Antibody Fv design against an AlpA family phage regulatory protein

Target, an AlpA family phage regulatory protein from Pseudomonadota: MNSNCFKTIEQTSEIVSLSKSTILLWESQGRFPKAIRLSKKKRVWHSADIDQWVNLMHQSSQCFDGEEN

Starting Fv, with heavy and light chains each numbered sequentially: VH: QVQLQQWGAGLLKPSETLSLTCAVYGGSLSGYLLSWIRQPPGKGLEWIGEIELYEPANYNPSLKSRVTISVDTSKNQFSLKLSSVTAADTAVYYCARALLDDPDDYEDNWGQGTLVTVSS VL: DVVMTQSPLSLPVTPGEPASISCRSSQSLVKGIVVSELDWYLQKPGQSPQLLIYLISNRFSGVPDRFSGSGSGTDFTLKISRVEAEDVGVYYCMQADLKTTTFGQGTKVEIK

A model of the two together, with the target as the first chain:
Amino acid sequence: MNSNCFKTIEQTSEIVSLSKSTILLWESQGRFPKAIRLSKKKRVWHSADIDQWVNLMHQSSQCFDGEEN
Amino acid sequence: QVQLQQWGAGLLKPSETLSLTCAVYGGSLSGYLLSWIRQPPGKGLEWIGEIELYEPANYNPSLKSRVTISVDTSKNQFSLKLSSVTAADTAVYYCARALLDDPDDYEDNWGQGTLVTVSS
Amino acid sequence: DVVMTQSPLSLPVTPGEPASISCRSSQSLVKGIVVSELDWYLQKPGQSPQLLIYLISNRFSGVPDRFSGSGSGTDFTLKISRVEAEDVGVYYCMQADLKTTTFGQGTKVEIK
């Protein structure tokens, strides 16, 4: 779909349903895709990287025999 | 209102380590660029370095071998250490905080400044 | 390393008259997709620096509309349409790329 564009942290937060601070923390831990910095104070994510991450998390939840809440 | 309060020893001898702390009141550290800037008496502003939470610091290349900036999230503080000081390090030192990643808003706050004098 | 050069370094002005400060970078602020930040600060006598203009031309909150910024590439200008007594102090341009931040030398504005 529209998988060839950049998303701001606010747009990314809305897409993945994570807070901005969680996105930055998980990025630093390698749990979220790395951002592309456009300036010192502005970073973006490519939509394809976000989509791939969402697909990976979906696949993992289906293959997981994980703990019930 | 967000306020930055800074403190540390104001008088040092050559070869000592400068240590300053900046506390942030009424605001967060996450999502902000945290910086140290100095100003020798009668001279201009000089950037020392900066840090973001979860990221390595960036330093002025001329100071990099002697400078460390760190964050203490439990105290909502960030700090500066500058080792092996000389009289050339005499300056007013400022901490600053700037908002990251917001297209519709901008925040920029500075501490009150701390004069550090290195005796000759 | 990027060098920021301001002109003039001293600017005596008459109240009510315009003032203009130039800032030139040694390198273009645009490098591929990465754009350096260009900001203007005022340090009034005895005070900490305060932000006036960010990203070349945007006035920071509470800054009067007599202040304006412009420029592109390597050449940037801060203008004060009508200088007031409260505008005295030292003006700095500041460039920030991904790894470093560099201030200009400062321009001292004072009433003559």
């Amino acid at each position: 779909m529209n998988s060839n564009c950049f998303k701001t942290i606010e747009q990314t937060s809305e897409i993945v349903s994570l807070s901005k601070s969680t996105i930055l923390l998980w990025e630093s831990q390698g749990r979220f895709p790395k951002a592309i910095r456009l300036s010192k104070k502005k970073r973006v994510w490519h939509s394809a990287d976000i989509d791939q991450w969402v697909n990976l998390m979906h696949q993992s939840s289906q293959c997981f025999d994980g703990e019930e809440n | 209102q967000v306020q930055l309060q800074q403190w540390g020893a104001g008088l040092l001898k050559p070869s000592e380590t400068l240590s300053l702390t900046c506390a942030v009141y009424g605001g967060s550290l996450s999502g902000y660029l945290l910086s140290w800037i100095r100003q020798p008496p009668g001279k201009g502003l000089e950037w020392i370095g900066e840090i973001e939470l979860y990221e390595p610091a960036n330093y002025n290349p001329s100071l990099k071998s002697r400078v460390t900036i760190s964050v203490d999230t439990s105290k909502n503080q960030f700090s500066l250490k500058l080792s092996s000081v000389t009289a050339a390090d005499t300056a007013v030192y400022y901490c600053a905080r700037a908002l990251l990643d917001d297209p519709d808003d901008y925040e920029d706050n500075w501490g009150q400044g701390t004069l550090v004098t290195v005796s000759s | 390393d990027v060098v920021m050069t301001q002109s003039p370094l001293s600017l005596p002005v008459t109240p009510g008259e315009p003032a203009s400060i130039s800032c030139r970078s040694s390198q273009s602020l645009v490098k591929g997709i990465v754009v350096s930040e260009l900001d203007w600060y005022l340090q009034k006598p005895g005070q900490s620096p305060q932000l006036l203009i960010y990203l070349i031309s945007n006035r920071f909150s509470g800054v009067p509309d007599r202040f304006s910024g412009s420029g592109s590439g390597t050449d940037f200008t801060l203008k004060i349409s009508r200088v007031e007594a409260e505008d005295v102090g030292v003006y700095y341009c500041m460039q920030a790329d991904l790894k470093t931040t560099t201030f200009g030398q400062g321009t001292k504005v004072e009433i003559k």

All structures and binding outcomes here were computed, not measured.

1. When heavy Y54G was introduced into the starting design, predicted binding declined. In CDR-H2, the tyrosine had rested against L25 and S28 on a target helix, whereas glycine only grazed S28. Removing the ring probably left this helical surface uncovered, and glycine may also have loosened the loop. The tyrosine was kept.

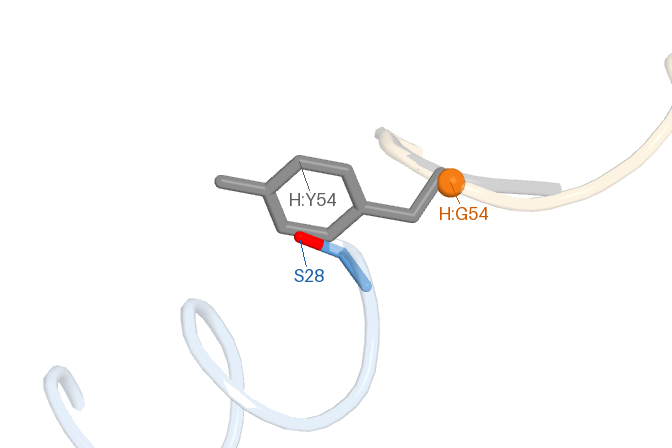
Heavy Y54G beside target S28, with the earlier binder laid onto the new pose, the old side chain in gray, the new residue in orange and the target in blue. The close-ups each come from a single predicted structure, whose polar contacts are dashed; the text goes by what most predictions agree on, which may be fewer bonds.

2. Light V35R/A96T was evaluated next and neither helped nor hurt predicted binding. Light 35, in CDR-L1, kept its backbone hydrogen bond to the backbone of target L38, and light 96, in CDR-L3, still lay against target K40. That lysine lost its hydrogen bonds with light D97, T100 and T101, but gained a salt bridge to heavy E52 and a hydrogen bond to the light L98 backbone. Light E37 also settled against target S39. These exchanges may have roughly cancelled, and the pair was not retained.

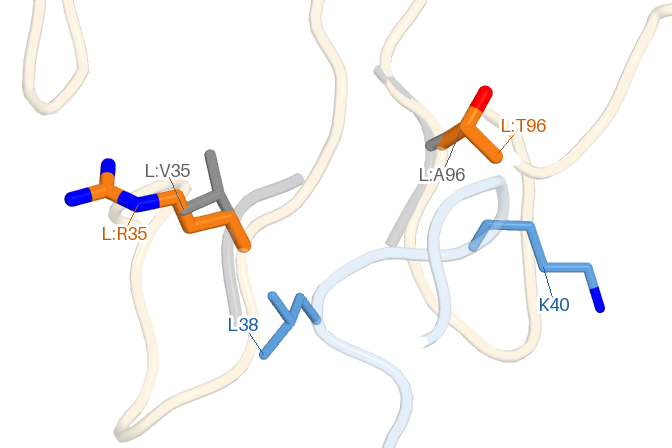
Light V35R/A96T with target L38 and K40.

3. The heavy L100P variant was predicted to bind worse than the starting design. This CDR-H3 leucine had packed against target K41, and with proline the complex could not be modelled reliably. Proline may have removed useful nonpolar contact with the lysine's carbon chain, or distorted the backbone next to heavy D101, which bonded to target K41 and R43. The substitution was dropped.

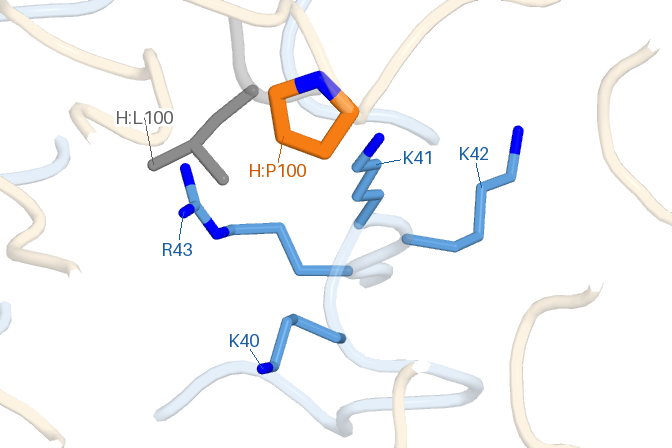
Heavy L100P with target K40, K41, K42 and R43.

4. With light V35I, the Fv was expected to grip the target about as well as before. Isoleucine preserved the main-chain hydrogen bond to L38, on a target strand. Valine, arginine and isoleucine had now all supported this bond, suggesting that the position contributed mainly through its backbone. Valine stayed.

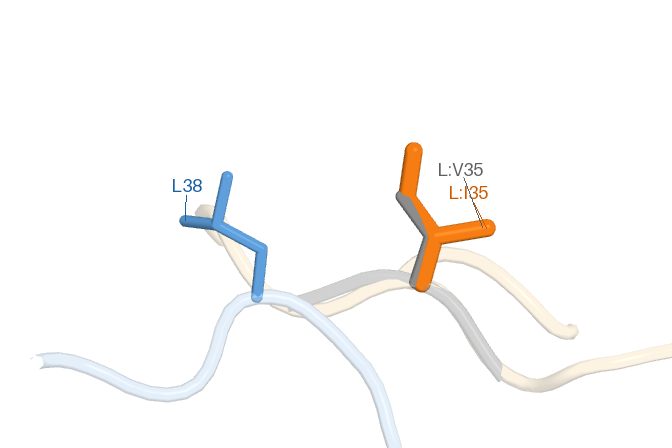
Light V35I next to target L38.

5. The effect of heavy D101W/light E37H was to reduce predicted binding. Heavy D101, in CDR-H3, had formed a salt bridge with target R43, hydrogen bonded to the target backbone at K41 and R43, and lain against I9 and R43. Light E37, in CDR-L1, had hydrogen bonded to target S39 and the K41 backbone while packing against K41. No dependable pose emerged for the variant. Losing acidic groups beside such a basic stretch was a plausible cause, as was the bulk of the new rings, but the substitutions could not be judged separately. Neither was kept.

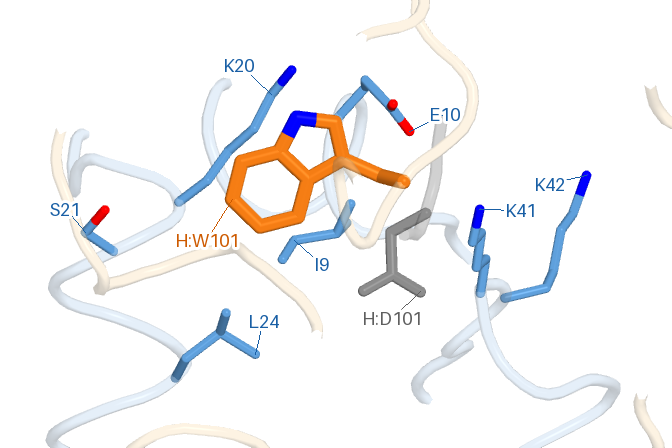
Heavy D101W among target I9, E10, K20, S21, L24, K41 and K42.

6. The light E37Y/L98W variant was predicted to associate with the target far less readily than the starting design. It replaced both the glutamate that bonded to target S39 and K41 and the CDR-L3 leucine that leaned on target R37 and S39. Its placement was too uncertain for new contacts to be read. Large aromatic side chains may have crowded the target strand and adjoining loop, though the share due to each was unknown. Both were discarded.

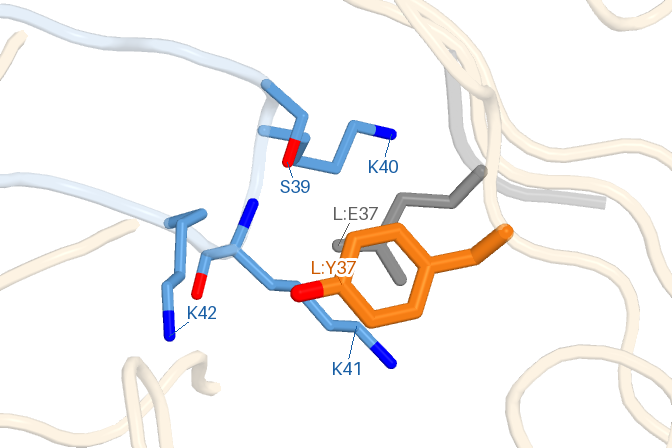
Light E37Y with target S39, K40, K41 and K42.

7. When light L98Y alone was introduced into the starting design, computed binding weakened. Leucine had fitted against target R37 and S39, while tyrosine gave no trustworthy arrangement of the complex. Together with the preceding variant, this suggested that a large, rigid ring suited the position poorly. Leucine was retained.

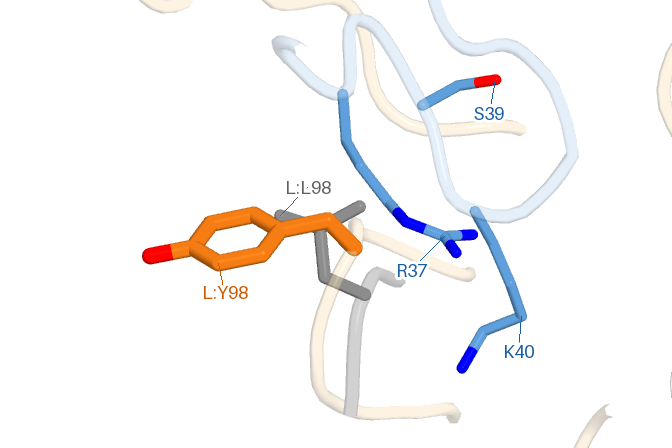
Light L98Y near target R37, S39 and K40.

8. Evaluation of light A96D/K99Y showed no clear change in predicted binding. Light D96 kept alanine's contact with target K40 and added salt bridges to K40 and K41, while light 99 only brushed K40 as either lysine or tyrosine. Meanwhile, light E37 lost its hydrogen bond to the target K41 backbone. That loss, or the cost of stripping water from a new carboxylate, may have offset the added charge pairing. The pair was not carried forward.

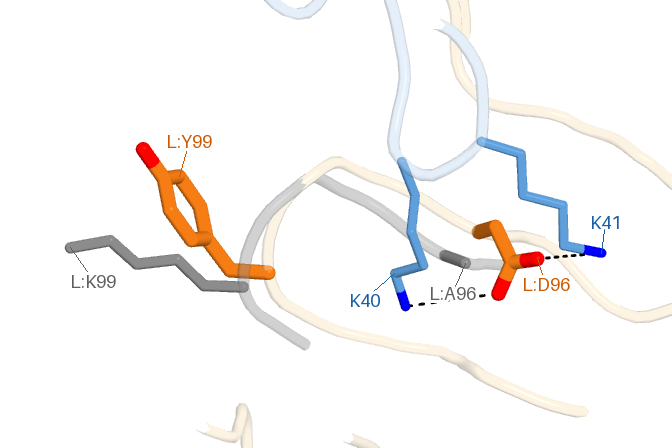
Light A96D/K99Y with target K40 and K41.

9. The heavy L33Y variant was expected to bind less well than the starting design. This CDR-H1 leucine had sat against target K40, and the tyrosine version could not be placed with confidence. Since heavy E50 and several CDR-L3 residues also surrounded that lysine, there may have been too little room for a ring. The substitution was set aside.

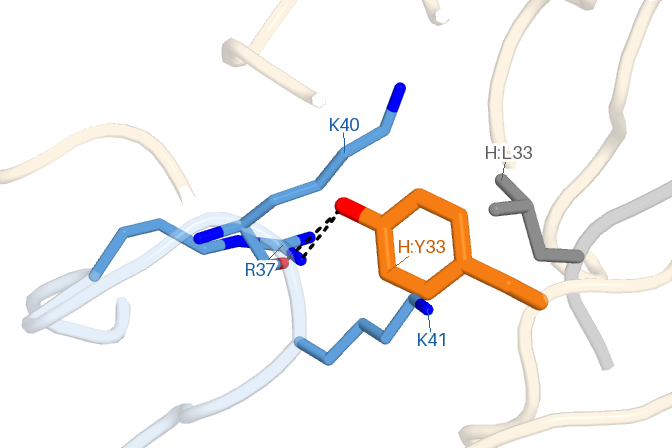
Heavy L33Y with target R37, K40 and K41.

10. With light D39F, the Fv had a weaker predicted grip on the target. The aspartate, in CDR-L1, had made only glancing contact with target K41, and the variant yielded no reliable pose, so direct contacts did not explain the decline. The aspartate may have supported nearby loops or supplied useful negative charge. The starting design remained the best design so far.

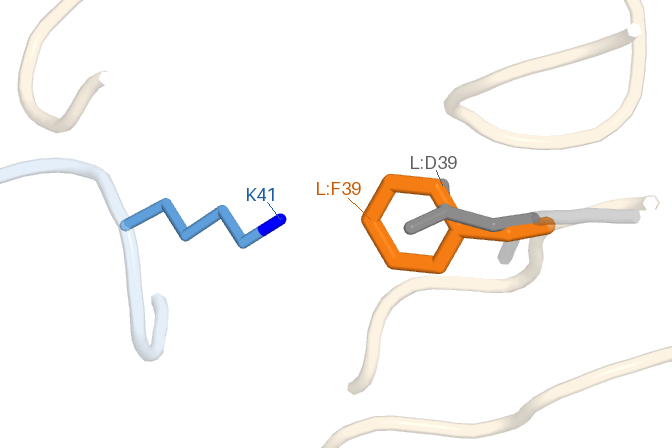
Light D39F and target K41.

11. Light L98D essentially left predicted binding as it was. Aspartate gave up leucine's contacts with target R37 and S39 and scarcely reached K40. Heavy D101 also lost its hydrogen bonds to the target backbone and its packing against R43. In exchange, heavy S30, L33 and Y54 gained contacts with target S21, K41 and L24, respectively. The interface seemed able to compensate for the missing leucine, which pointed to bulk as the likelier trouble with tyrosine here. The substitution was not adopted.

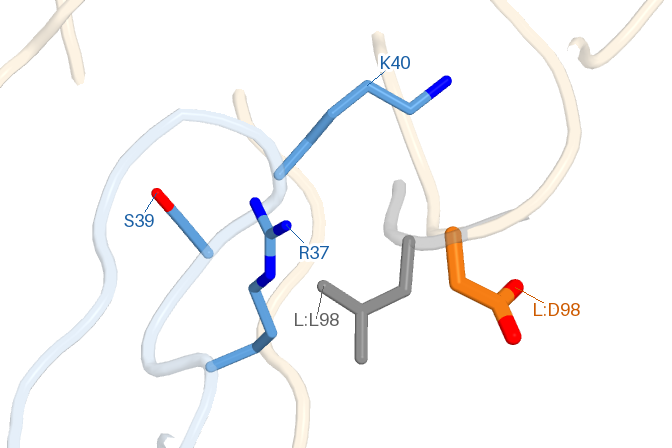
Light L98D near target R37, S39 and K40.

12. The heavy L99P variant was predicted to associate with the target more readily than the starting design. Leucine and proline alike only skimmed target K41 from this CDR-H3 position. The changes appeared elsewhere: heavy D102 gained packing and a salt bridge with target K42, and heavy Y54 reached target L24. Proline restricts backbone rotation and may have held the loop in a more suitable shape. Unlike the proline at heavy 100, it replaced a side chain that had little contact with the target. This variant became the best design so far.

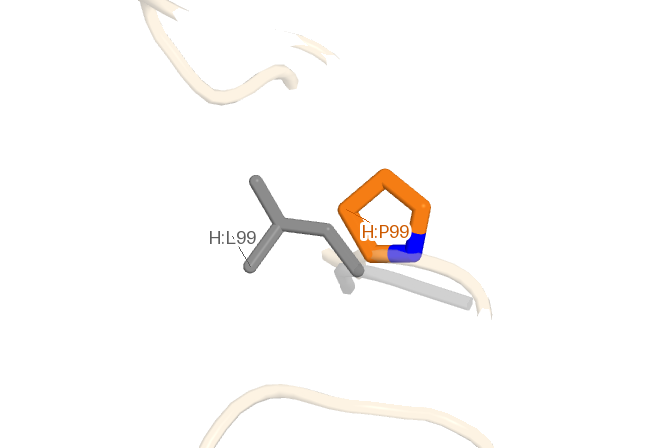
Heavy L99P, with no target residue near enough to be drawn.

13. When heavy G31L/light D97T was added to the design carrying heavy L99P, predicted binding improved. Heavy G31, in CDR-H1, had made no consistent contact, whereas leucine lay against K20 and L24 on the target helix. Neighboring heavy S30 gained a hydrogen bond to target S21. Light 97, in CDR-L3, bonded to target K40 through its backbone both before and after. Added nonpolar contact with the helix was a plausible explanation, but neither substitution was tried alone, so the gain belonged to the pair. Both were carried forward.

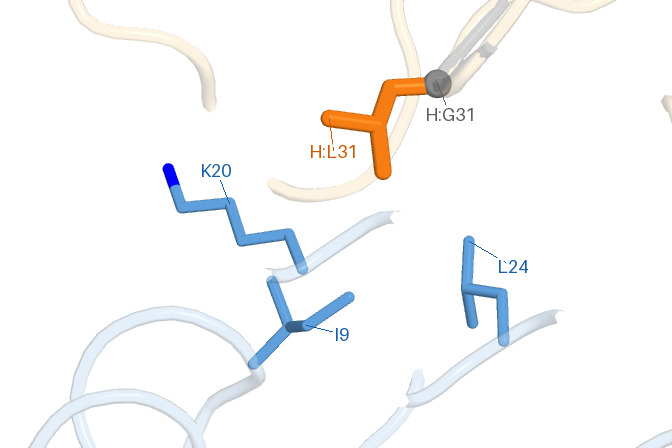
Heavy G31L with target I9, K20 and L24.

14. Heavy E52N was evaluated in that design and helped predicted binding further. The CDR-H2 glutamate had formed salt bridges with target R37 and R43, while asparagine had no persistent target contact. Instead, heavy E55 paired with target R37, and the heavy L100 backbone hydrogen bonded to target R43. Heavy L31 traded contact with target L24 for S21, and heavy L33 and E50 stopped packing against target K40. Removing a charge from an acidic cluster may have freed the arginines to take better-placed partners. The substitution joined the best design so far.

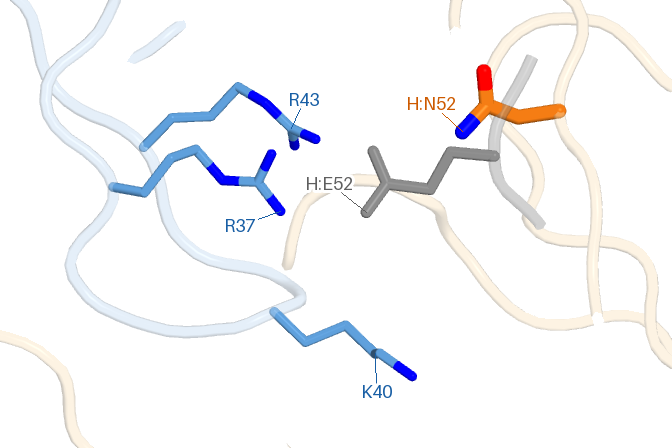
Heavy E52N with target R37, K40 and R43.

15. The heavy Y54L variant was predicted to bind far worse than the best design so far. By this stage the tyrosine hydrogen bonded to target S21 and covered S21, L24 and L25. Leucine kept the contacts with target L24 and L25 but lost those with S21, and renewed contact between heavy L31 and target L24 did not make up for it. Taken with the earlier glycine result, this suggested that the site needed the reach of the ring, probably along with its hydroxyl, and that nonpolar character alone was insufficient. Tyrosine was kept.

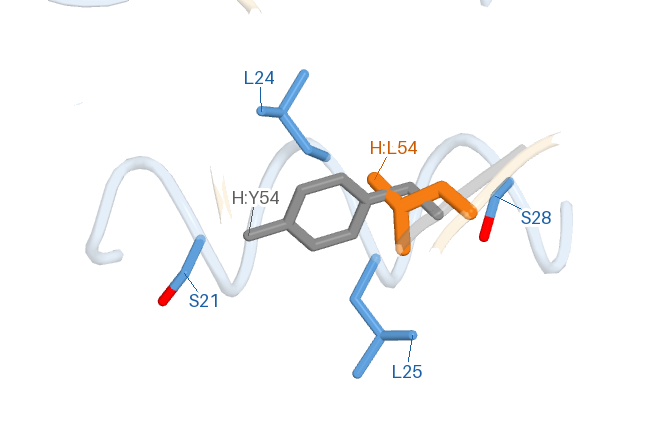
Heavy Y54L with target S21, L24, L25 and S28.

The best design overall was variant 14, which carried heavy G31L/E52N/L99P and light D97T and was predicted to bind far better than the start, with a confidently modelled interface.

Final Fv: VH: QVQLQQWGAGLLKPSETLSLTCAVYGGSLSLYLLSWIRQPPGKGLEWIGEINLYEPANYNPSLKSRVTISVDTSKNQFSLKLSSVTAADTAVYYCARAPLDDPDDYEDNWGQGTLVTVSS VL: DVVMTQSPLSLPVTPGEPASISCRSSQSLVKGIVVSELDWYLQKPGQSPQLLIYLISNRFSGVPDRFSGSGSGTDFTLKISRVEAEDVGVYYCMQATLKTTTFGQGTKVEIK

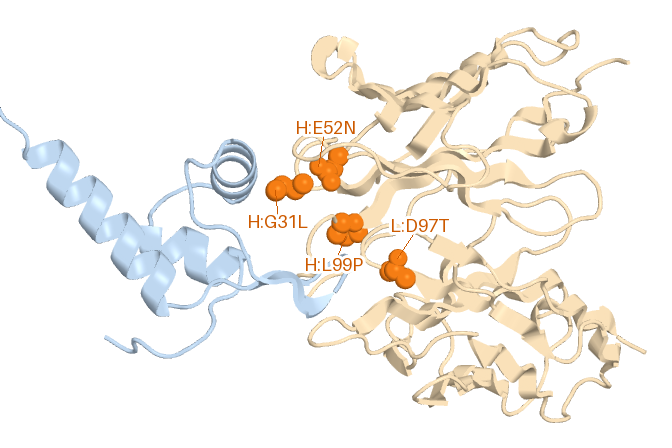
The whole final complex, with the target in pale blue, the binder in pale orange and the side chains of heavy G31L/E52N/L99P and light D97T as orange spheres.

Against the target's basic stretch from R37 to R43, the predictions favored well-placed acidic side chains and backbone hydrogen bonds. In the final model, heavy E55, E50 and D101 paired with target R37, K40 and R43, respectively. Light E37, heavy Y106 and the heavy D102 backbone held target K41, while CDR-L3 surrounded target K40. Light 35 met target L38 through its backbone and tolerated different side chains. More salt bridges were not automatically preferred: neutral asparagine did better than glutamate at heavy 52, and the variant containing light A96D brought no gain.

On the target helix from K20 to L25, the predictions favored tyrosine at heavy 54, which combined packing with a hydrogen bond to target S21. They also favored leucine at heavy 31, tested only alongside light D97T, and proline at heavy 99, which probably shaped CDR-H3. They argued against proline at heavy 100, smaller residues at heavy 54, aromatic rings at heavy 33, light 39 or light 98, and replacing the acids at heavy 101 and light 37 together with bulky rings.